Interviewer: What is the starting design, and how does it sit? The target is the BON domain of the uncharacterized protein DR_0888 from Deinococcus radiodurans, and the binder is a nanobody.

Target sequence: FGKSTADRVKDAFKANPVLAPLGLEVQESRGTVKVTGEVARQSQIGLINAVAGGINGVKNIDVSGVTVLQ

Starting nanobody: EVQLVESGGGLVQPGRSLTLSCAASGFEATIFLSGWYRQAPGKQRELVALIYGKDTELADSVKGRFTISRDNAKNSIYLQMNSLRPEDTALYYCAKAPQRSIRDHEIDVMYWGQGTQVTVSS

Co-folded model of the target and the binder:
Amino acid sequence: FGKSTADRVKDAFKANPVLAPLGLEVQESRGTVKVTGEVARQSQIGLINAVAGGINGVKNIDVSGVTVLQ
Amino acid sequence: EVQLVESGGGLVQPGRSLTLSCAASGFEATIFLSGWYRQAPGKQRELVALIYGKDTELADSVKGRFTISRDNAKNSIYLQMNSLRPEDTALYYCAKAPQRSIRDHEIDVMYWGQGTQVTVSS
Repeated sequence: FGKSTADRVKDAFKANPVLAPLGLEVQESRGTVKVTGEVARQSQIGLINAVAGGINGVKNIDVSGVTVLQ
Repeated sequence: EVQLVESGGGLVQPGRSLTLSCAASGFEATIFLSGWYRQAPGKQRELVALIYGKDTELADSVKGRFTISRDNAKNSIYLQMNSLRPEDTALYYCAKAPQRSIRDHEIDVMYWGQGTQVTVSS
């Protein structure tokens, strides 16, 4: 109860069928959400931004730790 | 001043179609990400459709029924909603994020519209 912003972002990723299998790591500090992990294609970075950006309390999203596998 | 204005919502019967529009003004930078979100009473806001670069993504619940499109000349995005069902009832929002620089991989600011109501009911 009273989930953190990082937990709400993680939950949103788990609820998204494209992102759920990726096992992305999420950390949050003062409204900045950092995501780390791997994605299969560039469009999934856009999806990460869109899903996390829709969560109340997220002010910035840092995806510099996300690698596109190819 | 940055503004996003949604329109096109309304009350429709199941199986019918609606087209939502989102007009943006006051943006000085290239729009990098555009999306439609919805929130039903008692539920969390969820992503419905996304444009990111040349790619689009749709939530599984709307694939085959909804499409997202863009008119760059009018700085507008659209959500075509076909075969509407009662569970599509929600307040629909558009959101946009400008690209700040080629090296930015963060979204600093996401702009939101006020929303347009879609109600699907007999």

Designer: It has no reliable placement on the target. All structures and effects on binding here are computed by a model, not measured. Numbering runs sequentially along each chain and follows no antibody scheme.

Interviewer: The first round changes the binder's histidine 105 to tyrosine, in CDR3. What happens?

Designer: It ranks just as poorly as the start, which remains the running best. Neither ring gives the nanobody a settled position, so there are no contacts to interpret.

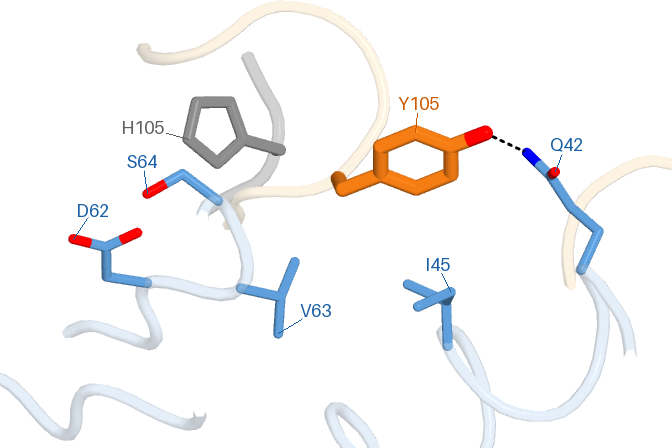
Histidine 105 to tyrosine, with the old side chain gray, the new one orange, and target Gln42, Ile45, Asp62, Val63 and Ser64 blue. Dashes in these pictures mark polar contacts in a single prediction; the text goes by what most predictions agree on, which may be fewer bonds.

Interviewer: What about histidine 105 to lysine with aspartate 108 to threonine, both in CDR3?

Designer: The pair ranks far better and becomes the running best. A defined pose appears, in which binder Thr108 hydrogen bonds to target Asn49, rests against Asn49 and Ile61, and pairs its backbone with that of Ile61, a strand residue. Binder Lys105 makes no consistent contact. Threonine favors extended backbones and is easier to bury than aspartate, which may explain the gain, though neither swap is isolated.

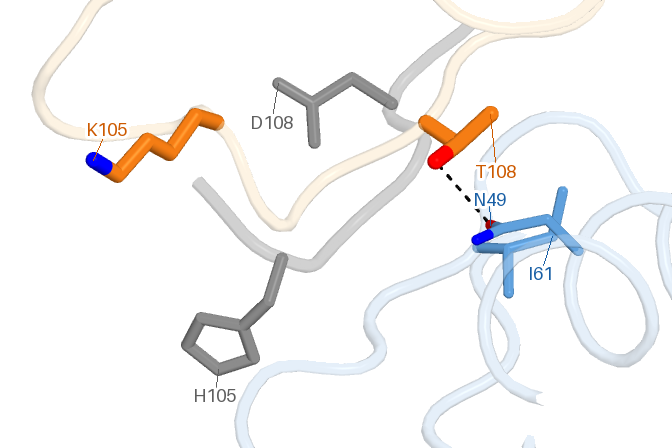
Aspartate 108 to threonine and histidine 105 to lysine, with the old binder overlaid on the new pose beside target Asn49 and Ile61.

Interviewer: And threonine 108 to tyrosine with its neighbor, valine 109 to tyrosine?

Designer: That ranks far worse and is dropped. Binder Thr108 sits snugly against the target while Val109 only grazes it, and with both replaced the pose becomes uncertain. Two adjacent rings may be too bulky beside the target's strand.

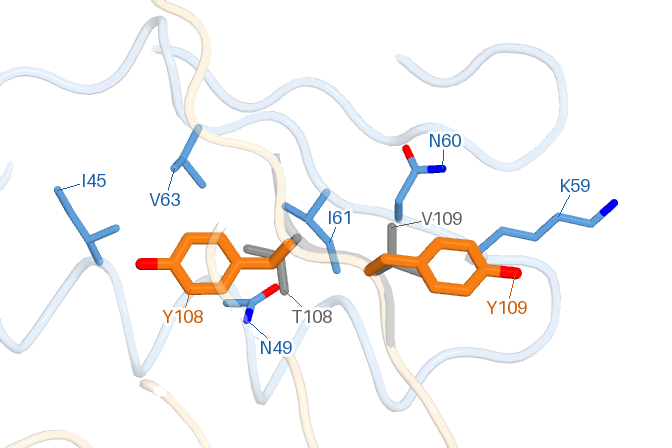
Threonine 108 to tyrosine and valine 109 to tyrosine, with target Ile45, Asn49, Lys59, Asn60, Ile61 and Val63.

Interviewer: How does isoleucine 107 to valine fare, also in CDR3?

Designer: Predicted affinity increases greatly, and the swap joins the running best. Isoleucine contacts only target Asp62, whereas valine lies along Asn60, Ile61 and Asp62. Valine keeps the branching that suits a strand, and being one carbon smaller may let the loop settle closer.

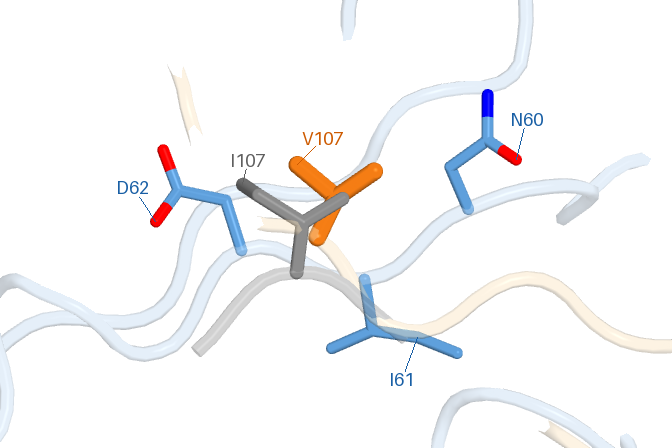
Isoleucine 107 to valine, with target Asn60, Ile61 and Asp62.

Interviewer: What about leucine 33 to tyrosine in CDR1, with valine 109 to glutamate?

Designer: They are predicted to destabilize the complex greatly, so neither stays. Binder position 33 keeps target Ala50 but loses Asn49, while the glutamate meets target Asn60. Despite some new contacts elsewhere, binder Thr108 loses its packing against target Asn49 and Ile61. The larger ring may disturb that fit, but the added charge could also matter.

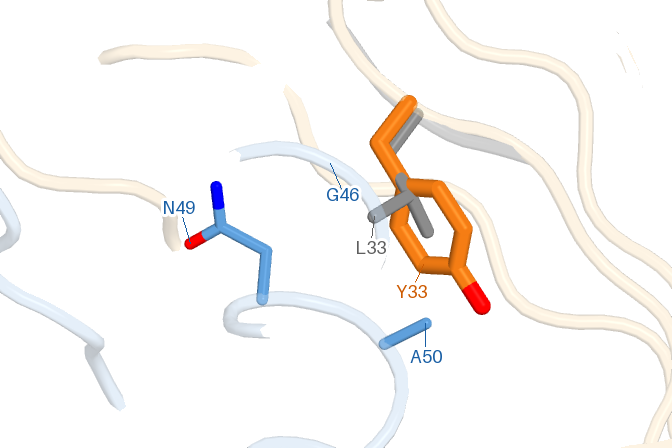
Leucine 33 to tyrosine, with target Gly46, Asn49 and Ala50.

Interviewer: This round pairs phenylalanine 32 to isoleucine in CDR1 with tyrosine 52 to aspartate in CDR2. The result?

Designer: It ranks about the same, and the running best stands. Binder position 32 only skims the target either way. Binder Tyr52 covers target Gln42, Ser43, Ile45 and Gly46 on the helix and hydrogen bonds to Gln42. Aspartate keeps only Gly46 but hydrogen bonds to its backbone. That bond, or the accompanying isoleucine, may offset the lost packing.

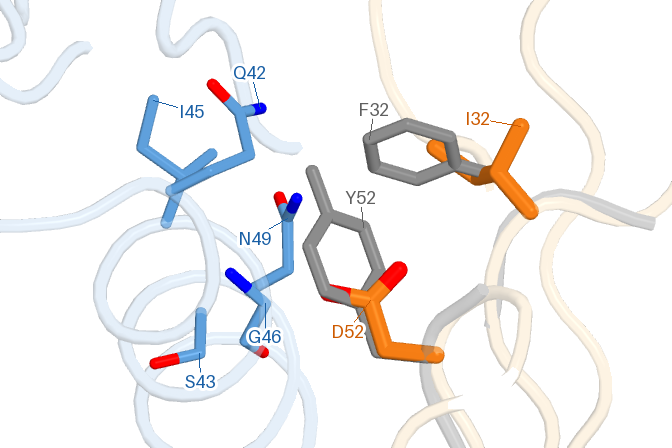
Tyrosine 52 to aspartate and phenylalanine 32 to isoleucine, with target Gln42, Ser43, Ile45, Gly46 and Asn49.

Interviewer: And tyrosine 52 to leucine with threonine 108 to serine?

Designer: That is far inferior by the score. Leucine reaches only target Gly46. Serine preserves threonine's hydrogen bonds but, lacking its methyl group, stops packing against target Asn49. The pose shifts, and binder Arg45 loses its bonds to target Gly54 and Asn56. Poorer packing at either swapped position could be responsible.

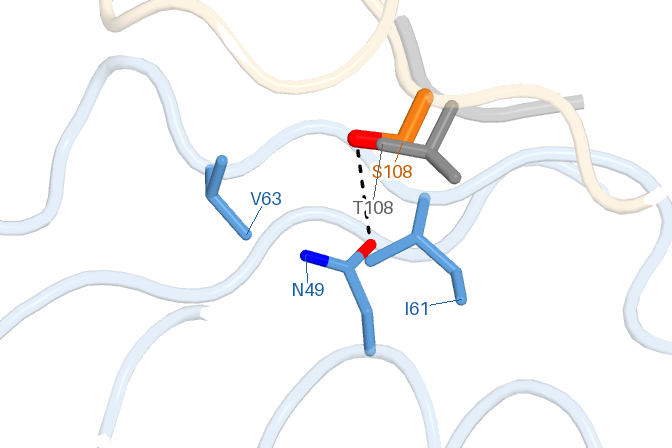
Threonine 108 to serine, with target Asn49, Ile61 and Val63.

Interviewer: What about tyrosine 52 to glutamate with threonine 108 to valine?

Designer: Predicted affinity decreases sharply. Glutamate merely brushes target Gly46, where tyrosine covers a turn of helix. Valine still rests against target Asn49 and Ile61, but threonine's hydrogen bonds are gone. This round alone cannot separate the two losses.

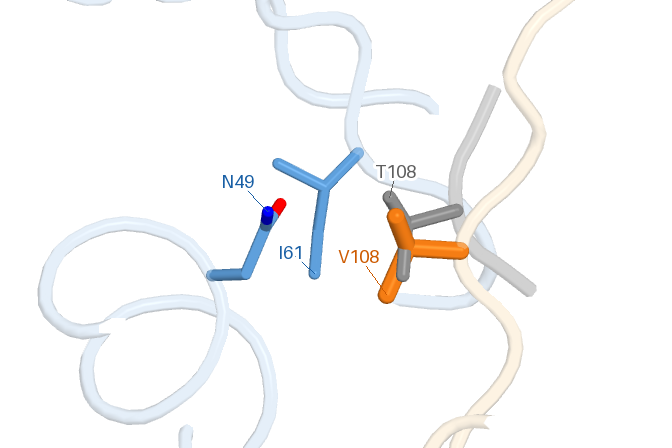
Threonine 108 to valine, with target Asn49 and Ile61.

Interviewer: And tyrosine 52 to histidine with threonine 108 to tyrosine?

Designer: The pair ranks far worse than the running best. Histidine contacts target Ile45 and Gly46, bonding to the latter's backbone, but misses Gln42 and Ser43. Binder Tyr108 keeps the backbone pairing while its side chain trades target Ile61 for Val63 and loses the hydrogen bond to Asn49. Reduced helix coverage and extra bulk by the strand are both plausible causes.

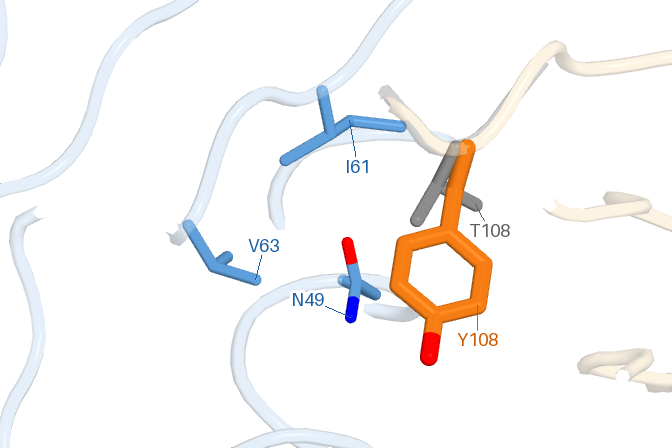
Threonine 108 to tyrosine, with target Asn49, Ile61 and Val63.

Interviewer: What does arginine 103 to glutamate do, in CDR3?

Designer: It is predicted to destabilize the complex greatly. Binder Arg103 lies near target Arg30, so reversing the charge might seem helpful, but glutamate finds no lasting partner. Meanwhile binder Glu106 approaches the similarly charged target Asp62, and binder Tyr52 loses its bond to target Gln42. The arginine may matter indirectly, through the shape of the loop.

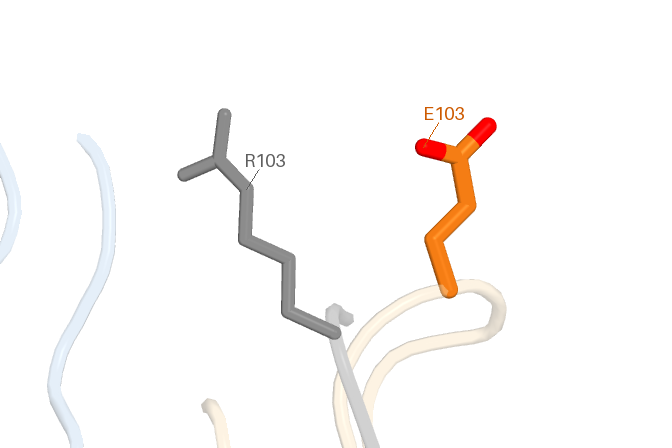
Arginine 103 to glutamate, with the old binder overlaid on the new pose.

Interviewer: How about valine 109 to arginine?

Designer: It ranks worse. Both side chains only graze target Lys59 and Asn60, but binder Arg45 and Tyr52 lose hydrogen bonds to target Asn56 and Gln42, respectively. A long, positive side chain near the target's lysine may unsettle the wider fit.

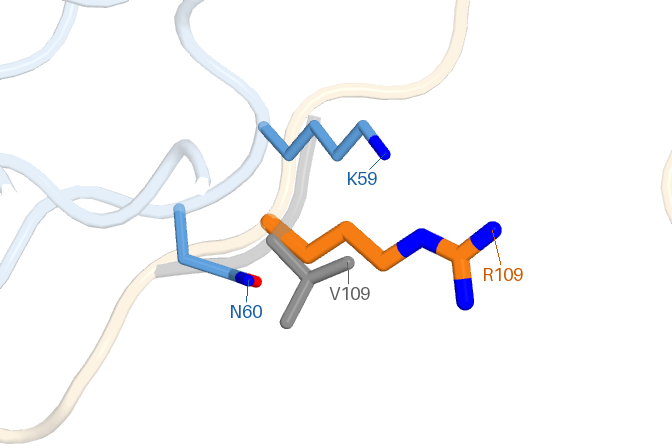
Valine 109 to arginine, with target Lys59 and Asn60.

Interviewer: And isoleucine 102 to leucine with valine 109 to lysine, both in CDR3?

Designer: Together they are far inferior by the score. Binder position 102 loses its faint contact with target Asn60, and the lysine stays as peripheral as valine. The same bonds to target Asn56 and Gln42 disappear as with arginine, suggesting a shared problem, although the leucine may contribute.

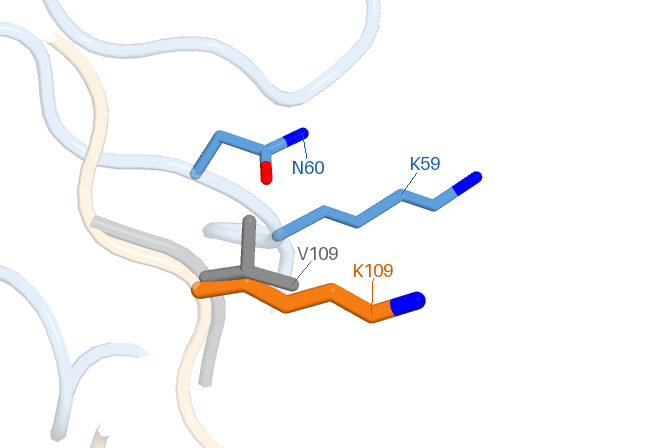
Valine 109 to lysine, with target Lys59 and Asn60.

Interviewer: What happens with tyrosine 52 to glutamate on its own?

Designer: Predicted affinity decreases steeply. The ring's packing and its bond to target Gln42 give way to glancing contact with Ser43 and Gly46. Binder Met110 also loses its backbone bond to target Lys59, and a new salt bridge between binder Glu57 and target Arg41 does not compensate. This swap is damaging by itself, perhaps because glutamate neither covers the helix nor makes the backbone bond seen with aspartate.

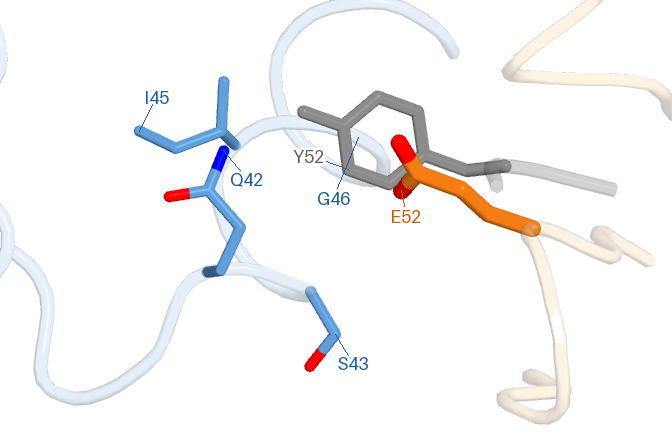
Tyrosine 52 to glutamate, with target Gln42, Ser43, Ile45 and Gly46.

Interviewer: And valine 107 to arginine?

Designer: That is inferior by the score, so valine stays. Arginine gains a hydrogen bond to target Thr32 and keeps Asp62, but gives up Asn60 and Ile61. As with isoleucine, the larger residue seems to fit less closely along the strand.

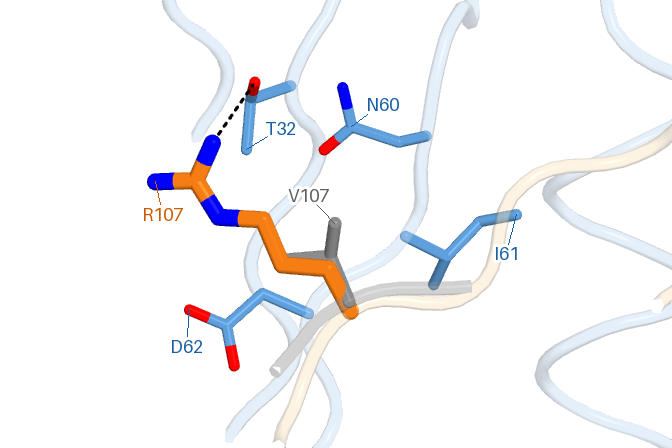
Valine 107 to arginine, with target Thr32, Asn60, Ile61 and Asp62.

Interviewer: What about tyrosine 52 to glutamate with glutamine 99 to leucine in CDR3?

Designer: It ranks far worse, and the nanobody has no dependable placement. Binder Gln99 has no regular target contact to lose. Since the glutamate is already costly alone, the leucine's effect is unclear, beyond failing to rescue it.

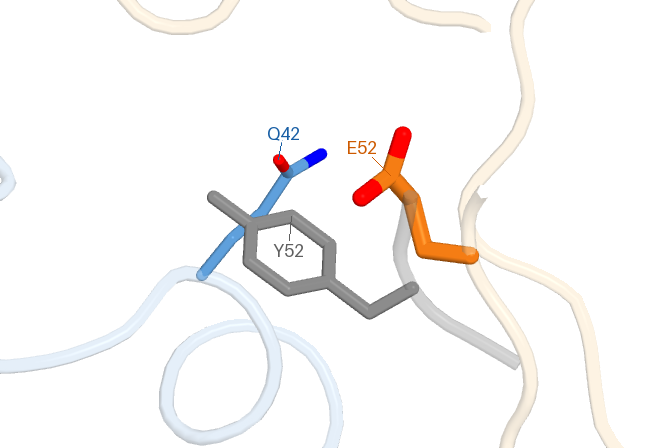
Tyrosine 52 to glutamate, with the old binder overlaid on the new pose beside target Gln42.

Interviewer: How does arginine 103 to tyrosine fare?

Designer: It is predicted to destabilize the complex severely. It removes the positive charge near target Arg30, yet no trustworthy pose remains. Both an acidic and a neutral replacement do badly here, and the arginine's own contacts don't explain why.

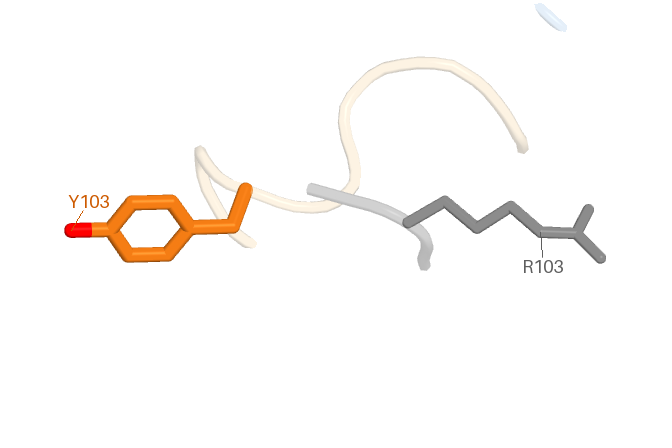
Arginine 103 to tyrosine, with the old binder overlaid on the new pose.

Interviewer: And threonine 108 to valine on its own?

Designer: Predicted affinity is essentially unchanged, and the running best keeps threonine. Valine has nearly the same shape, and retains both the packing against target Asn49 and Ile61 and the backbone bond to Ile61. The hydroxyl's bond to Asn49 therefore looks dispensable. This also points to glutamate as the main liability in the earlier round that combines it with this valine.

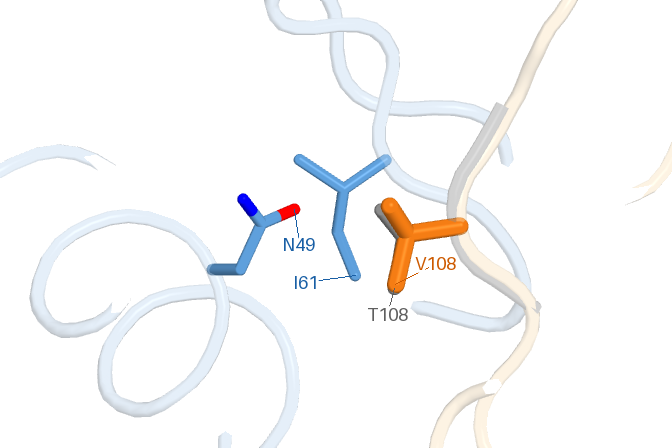
Threonine 108 to valine, with target Asn49 and Ile61.

Interviewer: What does aspartate 55 to asparagine do, in CDR2?

Designer: It ranks slightly better and is carried into the running best. The swap removes a negative charge while preserving size. Both residues only brush target Ser43, so the contacts don't account for the small gain.

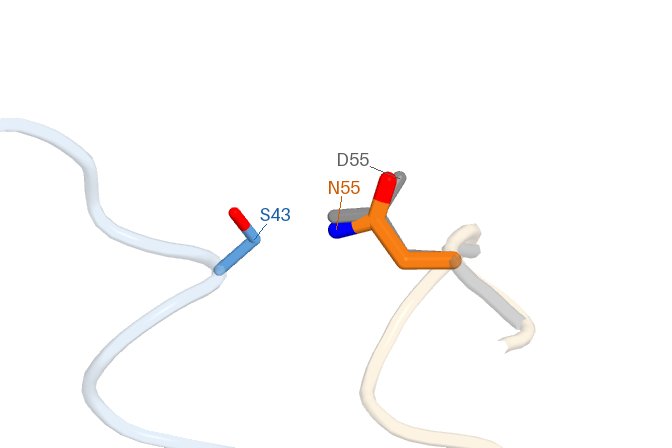
Aspartate 55 to asparagine, with target Ser43.

Interviewer: On that background, what about tyrosine 52 to glutamate with threonine 108 to valine?

Designer: The pair again ranks far worse and is dropped. This time the pose is too uncertain to read. Given the single swaps, replacing the tyrosine on the target's helix with glutamate is the likelier cause.

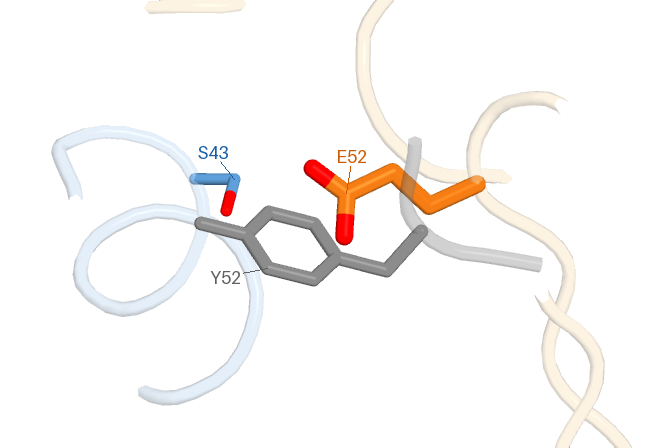
Tyrosine 52 to glutamate, with the old binder overlaid on the new pose beside target Ser43.

Interviewer: Which design is best overall?

Designer: The one combining histidine 105 to lysine, aspartate 108 to threonine, isoleucine 107 to valine and aspartate 55 to asparagine. It ranks far better than the start, and its interface is predicted with confidence.

Its sequence: EVQLVESGGGLVQPGRSLTLSCAASGFEATIFLSGWYRQAPGKQRELVALIYGKNTELADSVKGRFTISRDNAKNSIYLQMNSLRPEDTALYYCAKAPQRSIRDKEVTVMYWGQGTQVTVSS

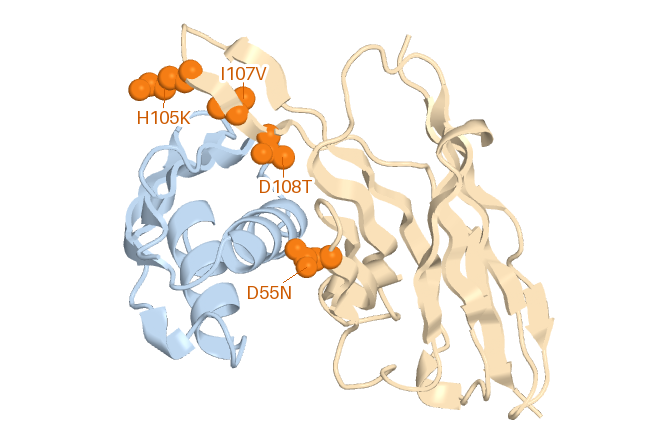
The whole final complex, with the target pale blue, the binder pale orange, and side chains that differ from the start as orange spheres.

Interviewer: So what does this target want from a binder?

Designer: The predictions favor a CDR3 that runs alongside target Lys59 to Asp62, with backbone bonds from binder Thr108 to target Ile61 and from binder Met110 to target Lys59. Compact, branched side chains suit this stretch of the binder: valine at 107, and threonine or valine at 108.

On the target's helix, they favor binder Tyr52 spread over target Gln42, Ser43, Ile45 and Gly46. Aspartate is the only replacement tried that holds level, and it is seen only alongside isoleucine at binder position 32. Binder Leu33, Leu47 and Leu50 gather around target Ala50, while the binder's framework residues Tyr37, Arg45 and Trp112 meet target Gly54, though none of these is tested alone.

In the binder, the predictions argue against glutamate at 52, larger residues at 107, long charged residues at 109, and replacing Arg103 merely because it sits near a like charge. Tyrosine at 33, 108 or 109 and serine at 108 also look unfavorable, but that evidence comes only from paired swaps.